# Side-chain choices in a minibinder against dUTPase

The target was deoxyuridine 5'-triphosphate nucleotidohydrolase (dUTPase): MFLKIQGLNDGVKELYKNHPKPLPGDAGFDLYSPESITIKAGETKAVDLQIKASAHKDSQTAESIPYFIMPRSSISKTPLRLANSVGLIDAGYRGNLMALLDNIKDTDYTIEKGQRLLQAVAFDGSQISFELVEQLSTTVRGEGGIGSTGR

The starting design was a 91-residue minibinder: STDPEDQPFVEMLMRRLRAVARSTPEARRRLAPIVRAALERAAQGQNTVAVMAPGDDTTDPEGGRLSPRAARRFFRELRDLLAEMEAAEAQ

Predicted structure:
Amino acid sequence: MFLKIQGLNDGVKELYKNHPKPLPGDAGFDLYSPESITIKAGETKAVDLQIKASAHKDSQTAESIPYFIMPRSSISKTPLRLANSVGLIDAGYRGNLMALLDNIKDTDYTIEKGQRLLQAVAFDGSQISFELVEQLSTTVRGEGGIGSTGR
Amino acid sequence: STDPEDQPFVEMLMRRLRAVARSTPEARRRLAPIVRAALERAAQGQNTVAVMAPGDDTTDPEGGRLSPRAARRFFRELRDLLAEMEAAEAQ
């Protein structure tokens, strides 16, 4: 899968400029926390990842596809859990990528800038490459998009 | 979300996931662990489904969820899909 990523500020663009190349067998594309944020004990918080993205079959395909946002295994070492089993990003979505995180323990936790708790995952589990773009393309309305079903 | 409004979303999601699972043995082998991990998290109490679609308000975390009934249907259909994929891999 090929991601086009629009960073919404210079700090988050810098994080993704340094994004590692995928290793053989890597299914996930790590998503950065763009800033330090504290989630209090027992709090549920929406975390803005400060990127917009479109997913494509490959770098030559203009049609966008849906994909997952999932926790990385490293989240288990924190008191945080993704509040949902899975995040589904519709093919037509062009808002900020968001994650809803629960602090399920009795201690406050600070996510550090550049910490990787979350990953993008293709429906077919294919490796993910990306490019930074200044602006995402206008979506082709109704193609592969969940919103086209009348939601 | 209410159940009547969410049923078309679950149907479309499952059509896309089934299409991937039935496209190639490689895609099925890659999708199965993703589906298993989602089902394991649901069993641990992370049993909601976030949806980010055109026109959604990303500042309201409640606005982008399937209803509880639609999420239960989605996880039931995911269990069935996982069983199909695992049966195919056992051949």

The site ran along a target strand, V86 to I89, and its flanking loops. Binder residues A50 and M52 paired with this stretch through backbone hydrogen bonds, while the binder's Q46 and T48 held the loop around S85. Alongside, the first two binder helices covered a largely hydrophobic target patch formed by P66, F68, M70, V121 and F123.

All structures and changes in binding described here were computed, not measured. Each variant was built on the best design so far, the incumbent, and compared with it.

## Variant 1: Q46D

In a binder loop, Q46 hydrogen-bonded through its side chain to the backbone of target L82, and through its main chain to S85. Against the incumbent, Q46D was predicted to bind more weakly. No reliable pose emerged. Aspartate is shorter and cannot donate a hydrogen bond, so it probably could not keep the link to L82.

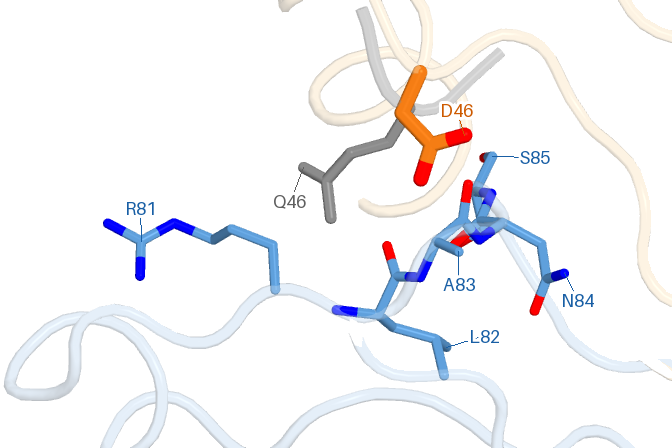
Q46D laid onto the earlier design's pose, with the old side chain gray, the new one orange and target residues R81 to S85 blue. In every panel, a dashed line is a polar contact in that particular model; the description keeps to bonds found in a majority of the models.

## Variant 2: M52Q

On the binder strand, M52 paired with target L88 and D90 and rested against I89, Y93 and M98. M52Q amounted to a large upgrade in predicted binding and became the incumbent.

Glutamine kept those contacts and added a hydrogen bond to the backbone of target M98, while binder P54 gained contact with Y93. It likely offered methionine's reach with a tip able to satisfy a polar backbone group.

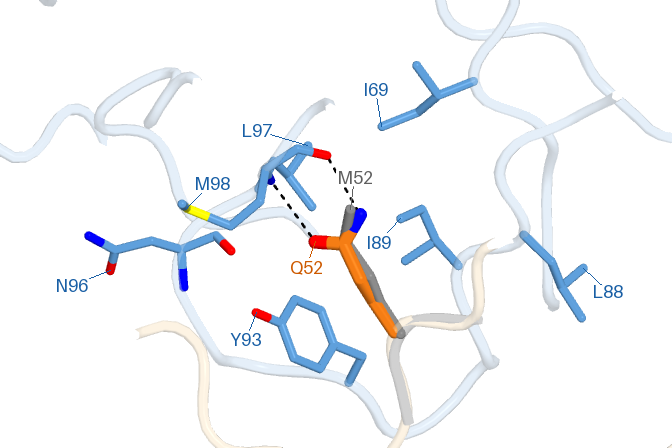
M52Q among target residues I89, Y93 and M98.

## Variant 3: A38Q

A38, in the binder's second helix, made a backbone hydrogen bond to target S85. A38Q worsened modelled binding considerably. Glutamine reached target V86, but binder Q46 lost its bond to L82 and its backbone pairing with S85, and binder V20 left F123. A polar amide may have suited this hydrophobic spot poorly enough to unsettle its surroundings.

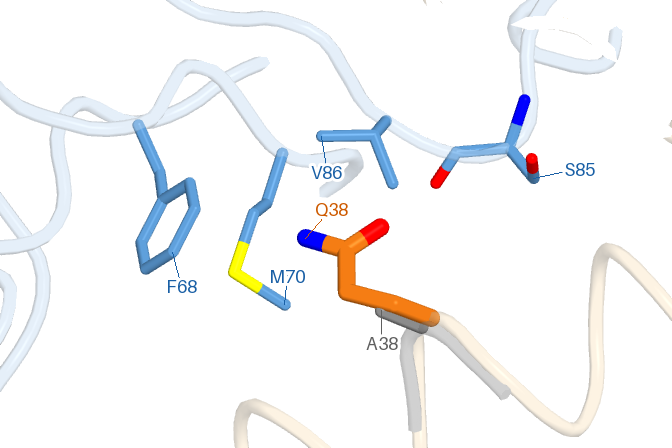
A38Q beside target residues F68, M70, S85 and V86.

## Variant 4: Q52W

Tryptophan replaced binder Q52, which lay against target I89 and Y93 and bonded to the M98 backbone. The computed affinity of Q52W was far below the incumbent's. The complex could not be placed with confidence, but the indole was presumably unable to reproduce glutamine's hydrogen bond, and may have crowded the strand pairing.

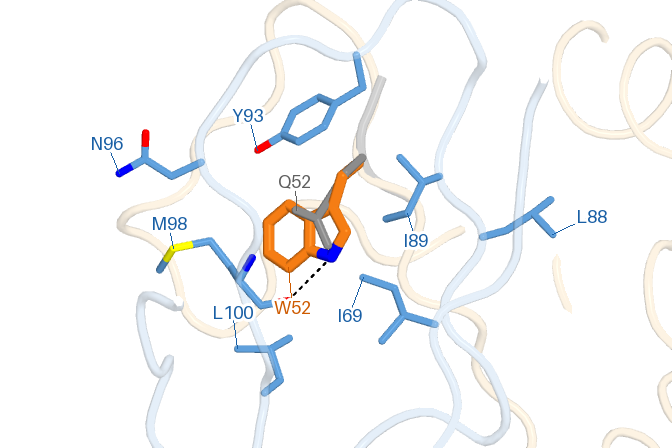
Q52W with target residues I89, Y93, M98 and L100.

## Variant 5: A38Y

This mutation put an aromatic ring at binder A38, whose contact was a backbone bond to target S85. In short, the prediction for A38Y was much worse binding.

Tyrosine kept that bond and touched target F68, M70, S85 and V86. However, binder R16, L17 and I34 lost contact with F123, F68 and M70, respectively. The ring seems to have won its place by displacing its neighbours.

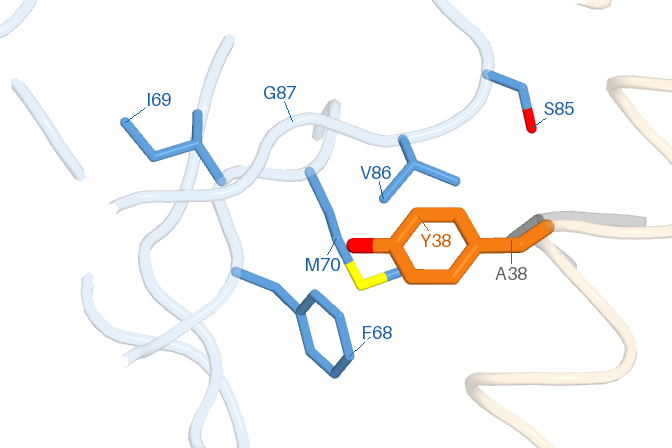
A38Y among target residues F68, M70, S85 and V86.

## Variant 6: A53L/D56N/L66V

Of these binder loop residues, A53 leaned on target D90, D56 grazed R151, and L66 had no lasting partner. With A53L/D56N/L66V in place, the binder was predicted to underperform the incumbent by a wide margin. There was no dependable pose to explain the loss, and the three mutations could not be separated.

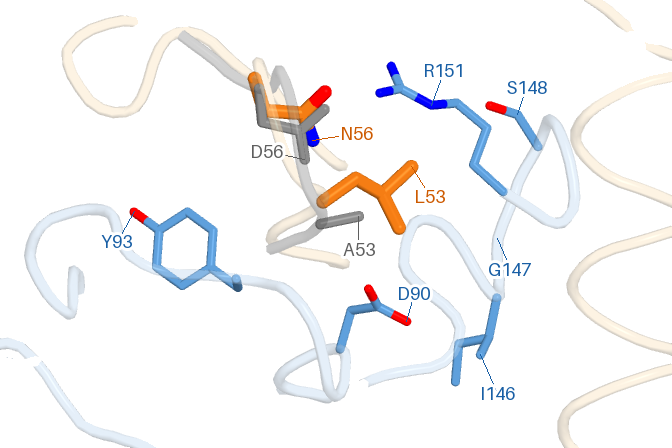
A53L and D56N near target residues D90, Y93 and R151.

## Variant 7: Q52L

Leucine removed the amide through which binder Q52 bonded to the target's M98 backbone, beside I89 and Y93. Set against the incumbent, Q52L was far weaker in predicted binding. Its placement was uncertain. Since methionine, tryptophan and leucine all trailed glutamine, the position appeared to favor a slender side chain with a polar end.

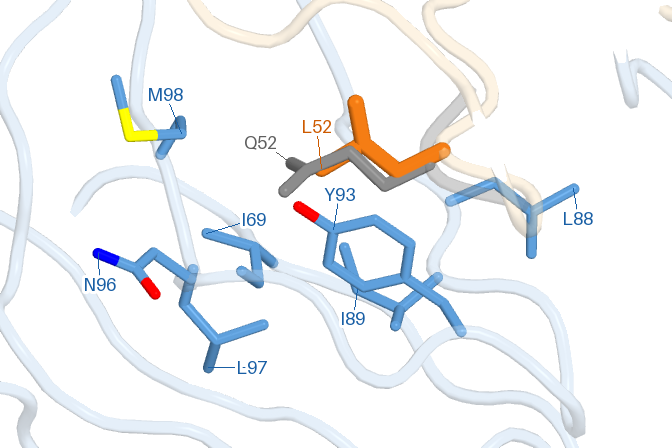
Q52L beside target residues I89, Y93 and M98.

## Variant 8: F9Y/R16E/G64Y

In the binder's first helix, F9 touched target L88 and D90, and R16 touched P66 and F123. The binder's loop residue G64 had no stable contact. F9Y/R16E/G64Y was roughly neutral for computed binding and was not carried forward.

Y9 shifted to target I146, E16 kept arginine's partners and bonded to the G144 backbone, and Y64 met M98. Binder L13 lost F123. Gains and losses may have cancelled, or each may have mattered little.

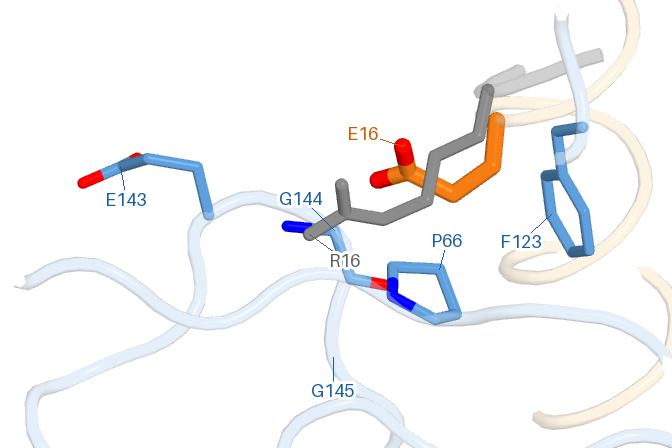
R16E with target residues P66, F123 and G144.

## Variant 9: L31V

L31, in the binder's second helix, only brushed target F123. Shortening it to valine sharply worsened predicted binding.

V31 touched target D124, while binder V20 lost F123 and binder Q46 lost its bonds to L82 and S85, much as with A38Q. Leucine may have supported the binder's own helix packing, which would explain effects so far from the mutation.

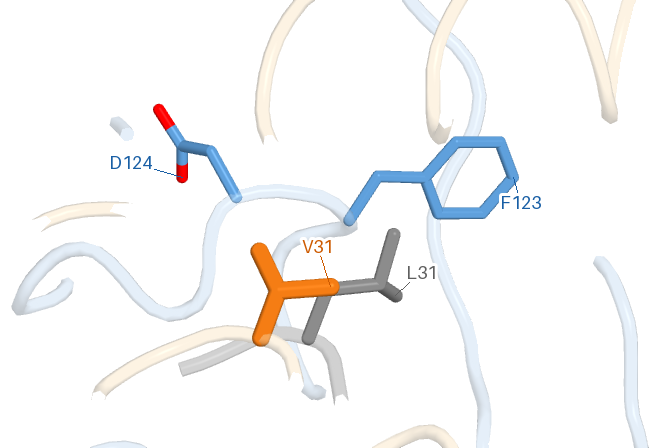
L31V near target residues F123 and D124.

## Variant 10: Q46N

Asparagine preserved the amide that binder Q46 offered to the target's L82 backbone, on a side chain shorter by a methylene. The modelled affinity of Q46N was lower than the incumbent's.

N46 bonded to the backbones of target L82, N84 and S85, but its own main chain no longer paired with S85. Together with Q46D, this suggested that glutamine's length let side chain and backbone engage at once.

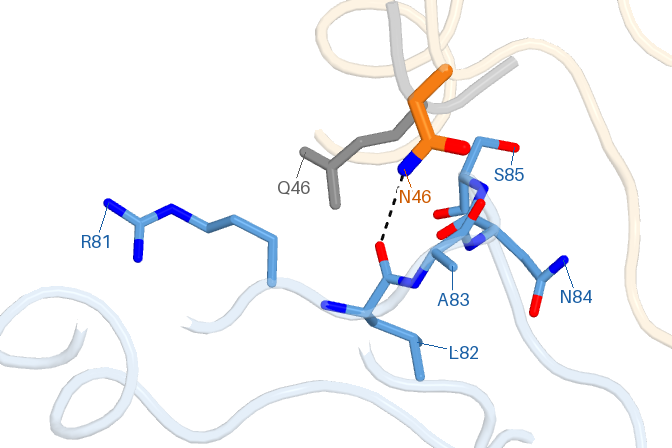
Q46N beside target residues L82, N84 and S85.

## Variant 11: R16W

Binder R16 lay across target P66 and F123, a surface that might suit an aromatic ring. The computed verdict on R16W was much worse binding. No trustworthy pose was available to show why. Glutamate had been tolerated in a combined variant, so rigid bulk seemed a likelier cause than loss of the positive charge.

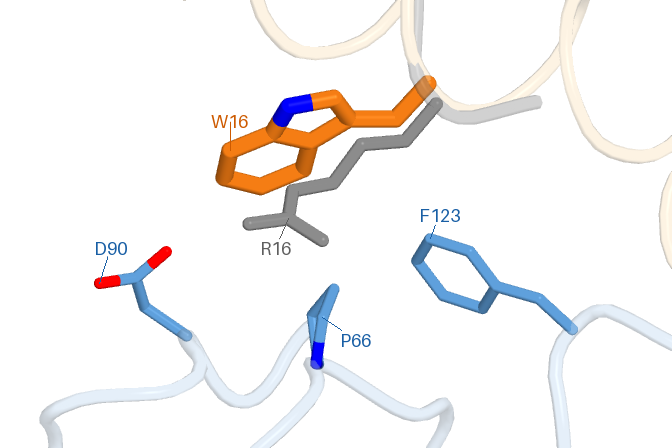
R16W laid onto the earlier design's pose, near target residues P66, D90 and F123.

## Variant 12: L13I

From the binder's first helix, L13 contacted target L88 and F123. With L13I in place, the binder far outperformed the incumbent in the predictions, and the mutation was kept alongside M52Q.

Isoleucine held both contacts and added target P66, while binder F74 settled against V86 and L88. The two side chains are isomers, so the gain probably came from a shape that seated the helices better.

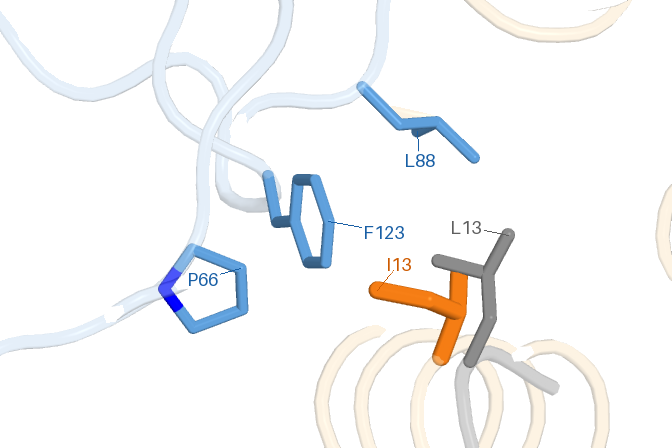
L13I among target residues P66, L88 and F123.

## Variant 13: R16Y/V20K/Q46N

Binder R16 touched target P66 and F123, V20 touched F123 and D124, and Q46 bonded to L82 and S85. Relative to the incumbent, R16Y/V20K/Q46N was predicted to be far weaker.

Y16 added target I65 and G144, and K20 formed a salt bridge with D124 but left F123. N46 merely skimmed A83. Q46N had been unfavorable alone and plausibly contributed, though each mutation's share was unresolved.

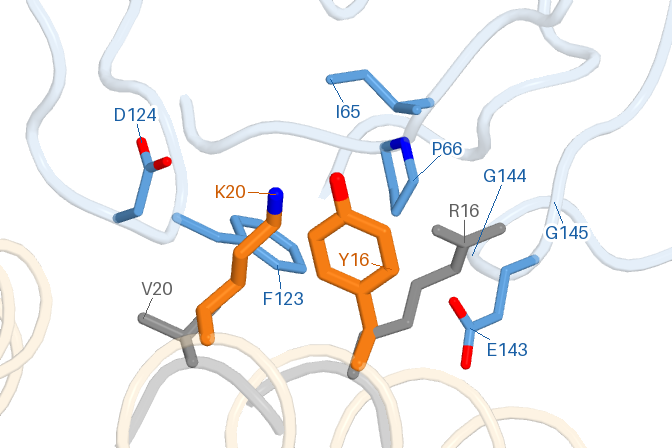
R16Y and V20K with target residues I65, P66, F123 and D124.

## Variant 14: A53R

Just beyond the binder strand, A53 sat against target D90. A53R counted as an upgrade to modelled binding and joined the incumbent.

Arginine stayed against D90, while binder V51 gained contact with target L88 and binder T58 hydrogen-bonded to Y93. A positive charge near the aspartate probably helped, although no salt bridge was evident.

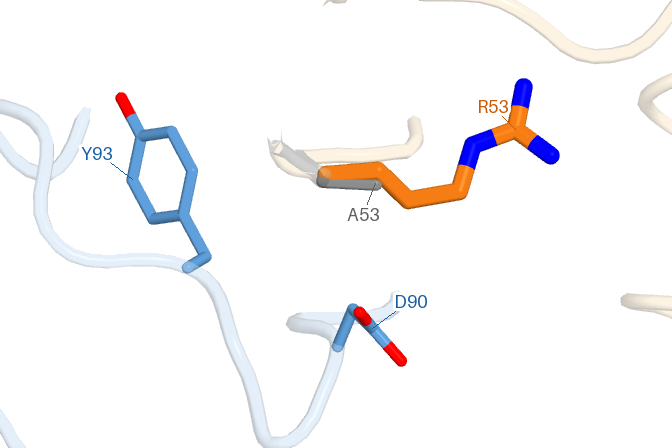
A53R beside target residues D90 and Y93.

## Variant 15: R16E

Binder R16, now touching target P66, F123 and I146, had its charge reversed with no accompanying mutation. R16E left predicted binding about where it was, and arginine stayed. Glutamate retained only F123, which suggested that neither the positive charge nor arginine's other contacts contributed much.

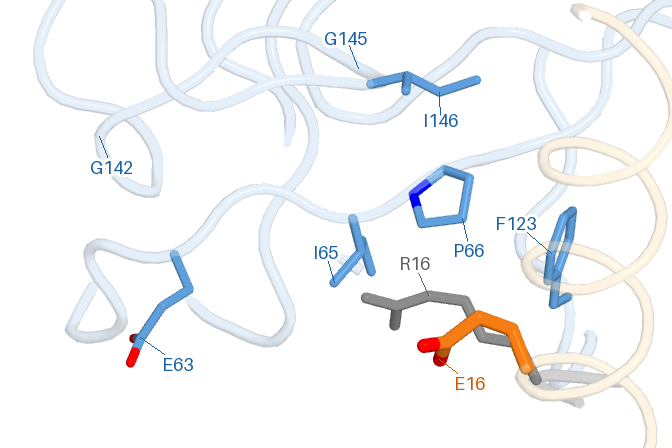
R16E near target residues P66, F123 and I146.

## Variant 16: R53E

The same reversal was made at binder R53, which rested on target D90. The expected affinity of R53E fell far below the incumbent's.

Glutamate still touched D90, but binder V51 lost target L88 and binder T58 lost its bond to Y93. Repulsion from D90 was the natural reading, given that arginine had improved on alanine here.

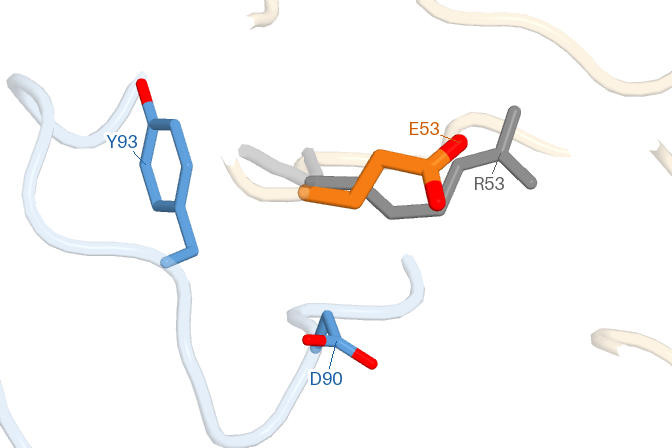
R53E with target residues D90 and Y93.

## Variant 17: A38I/D56V/G64L

Binder A38 made its backbone bond to target S85, while the binder's loop residues D56 and G64 lacked consistent partners. In brief, A38I/D56V/G64L was predicted to bind better, and all three mutations were carried forward.

I38 packed against target F68 and V86, V56 against Y93, and L64 against L100, while binder T58 let go of Y93. Added hydrophobic contact likely explained the gain, but no single mutation could be credited.

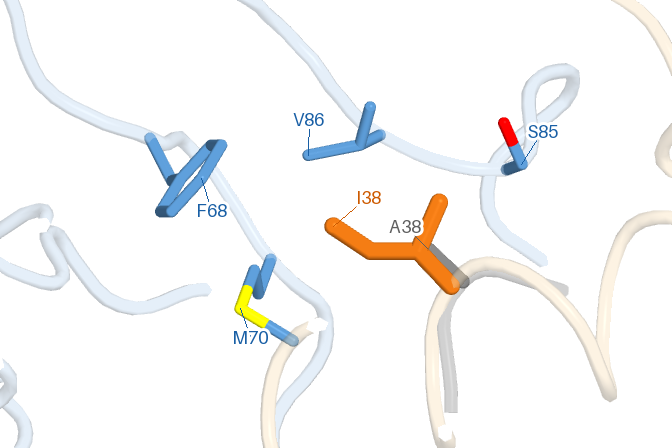
A38I among target residues F68, M70, S85 and V86.

## Variant 18: F9N/I38Q/G55S

Binder F9 covered target L88 and D90, I38 touched F68 and V86, and G55 sat in a loop without a regular partner. Carrying F9N/I38Q/G55S, the binder fell far short of the incumbent in computed binding.

N9 scarcely reached target D90, Q38 kept isoleucine's partners, and S55 stayed unengaged. Binder I13, L17 and I34 lost P66, F68 and V121, respectively. Putting amides on hydrophobic surface was probably costly, consistent with A38Q, though the effects were not isolated.

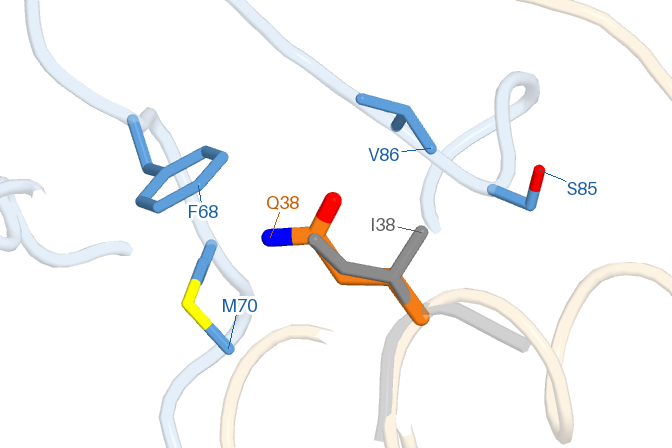
I38Q beside target residues F68, M70, S85 and V86.

## The final design and what the target wants

The best design overall carried L13I/A38I/M52Q/A53R/D56V/G64L. It was predicted to bind far better than the start, with a confidently modelled interface.

Its sequence was: STDPEDQPFVEMIMRRLRAVARSTPEARRRLAPIVRAILERAAQGQNTVAVQRPGVDTTDPEGLRLSPRAARRFFRELRDLLAEMEAAEAQ

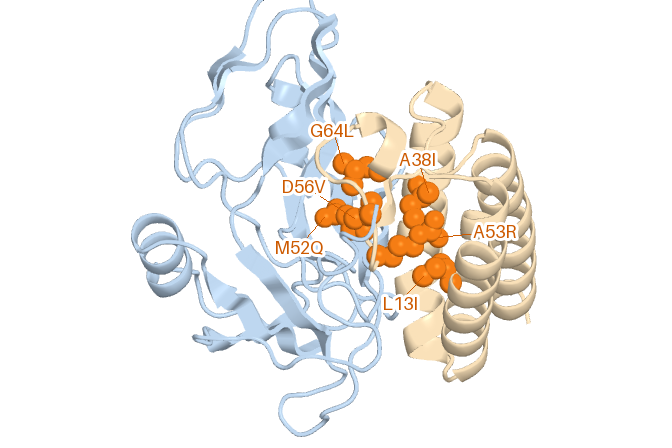
The final complex, with the target pale blue, the binder pale orange and side chains that differ from the start as orange spheres.

The predictions favored a binder whose strand, at positions 50 and 52, paired with target V86, L88 and D90, supported by glutamines that reached the target backbone: Q46 to L82, and Q52 to M98. They also favored arginine at binder position 53, next to target D90.

Over the hydrophobic patch, the preference was for well-fitted aliphatic side chains, most clearly isoleucine at binder position 13. Binder L17 and I34 covered the same patch but were never varied. Isoleucine at 38, valine at 56 and leucine at 64 were favored as a group, while position 16 accepted either charge.

The predictions argued against shortening binder Q46 or L31, placing leucine or tryptophan at 52, putting an acid at 53, using glutamine or tyrosine at 38, and adding tryptophan at 16. New contacts alone were a poor guide, since several variants gained them while loosening the hold on the target's S85 loop or its F68 and F123 patch.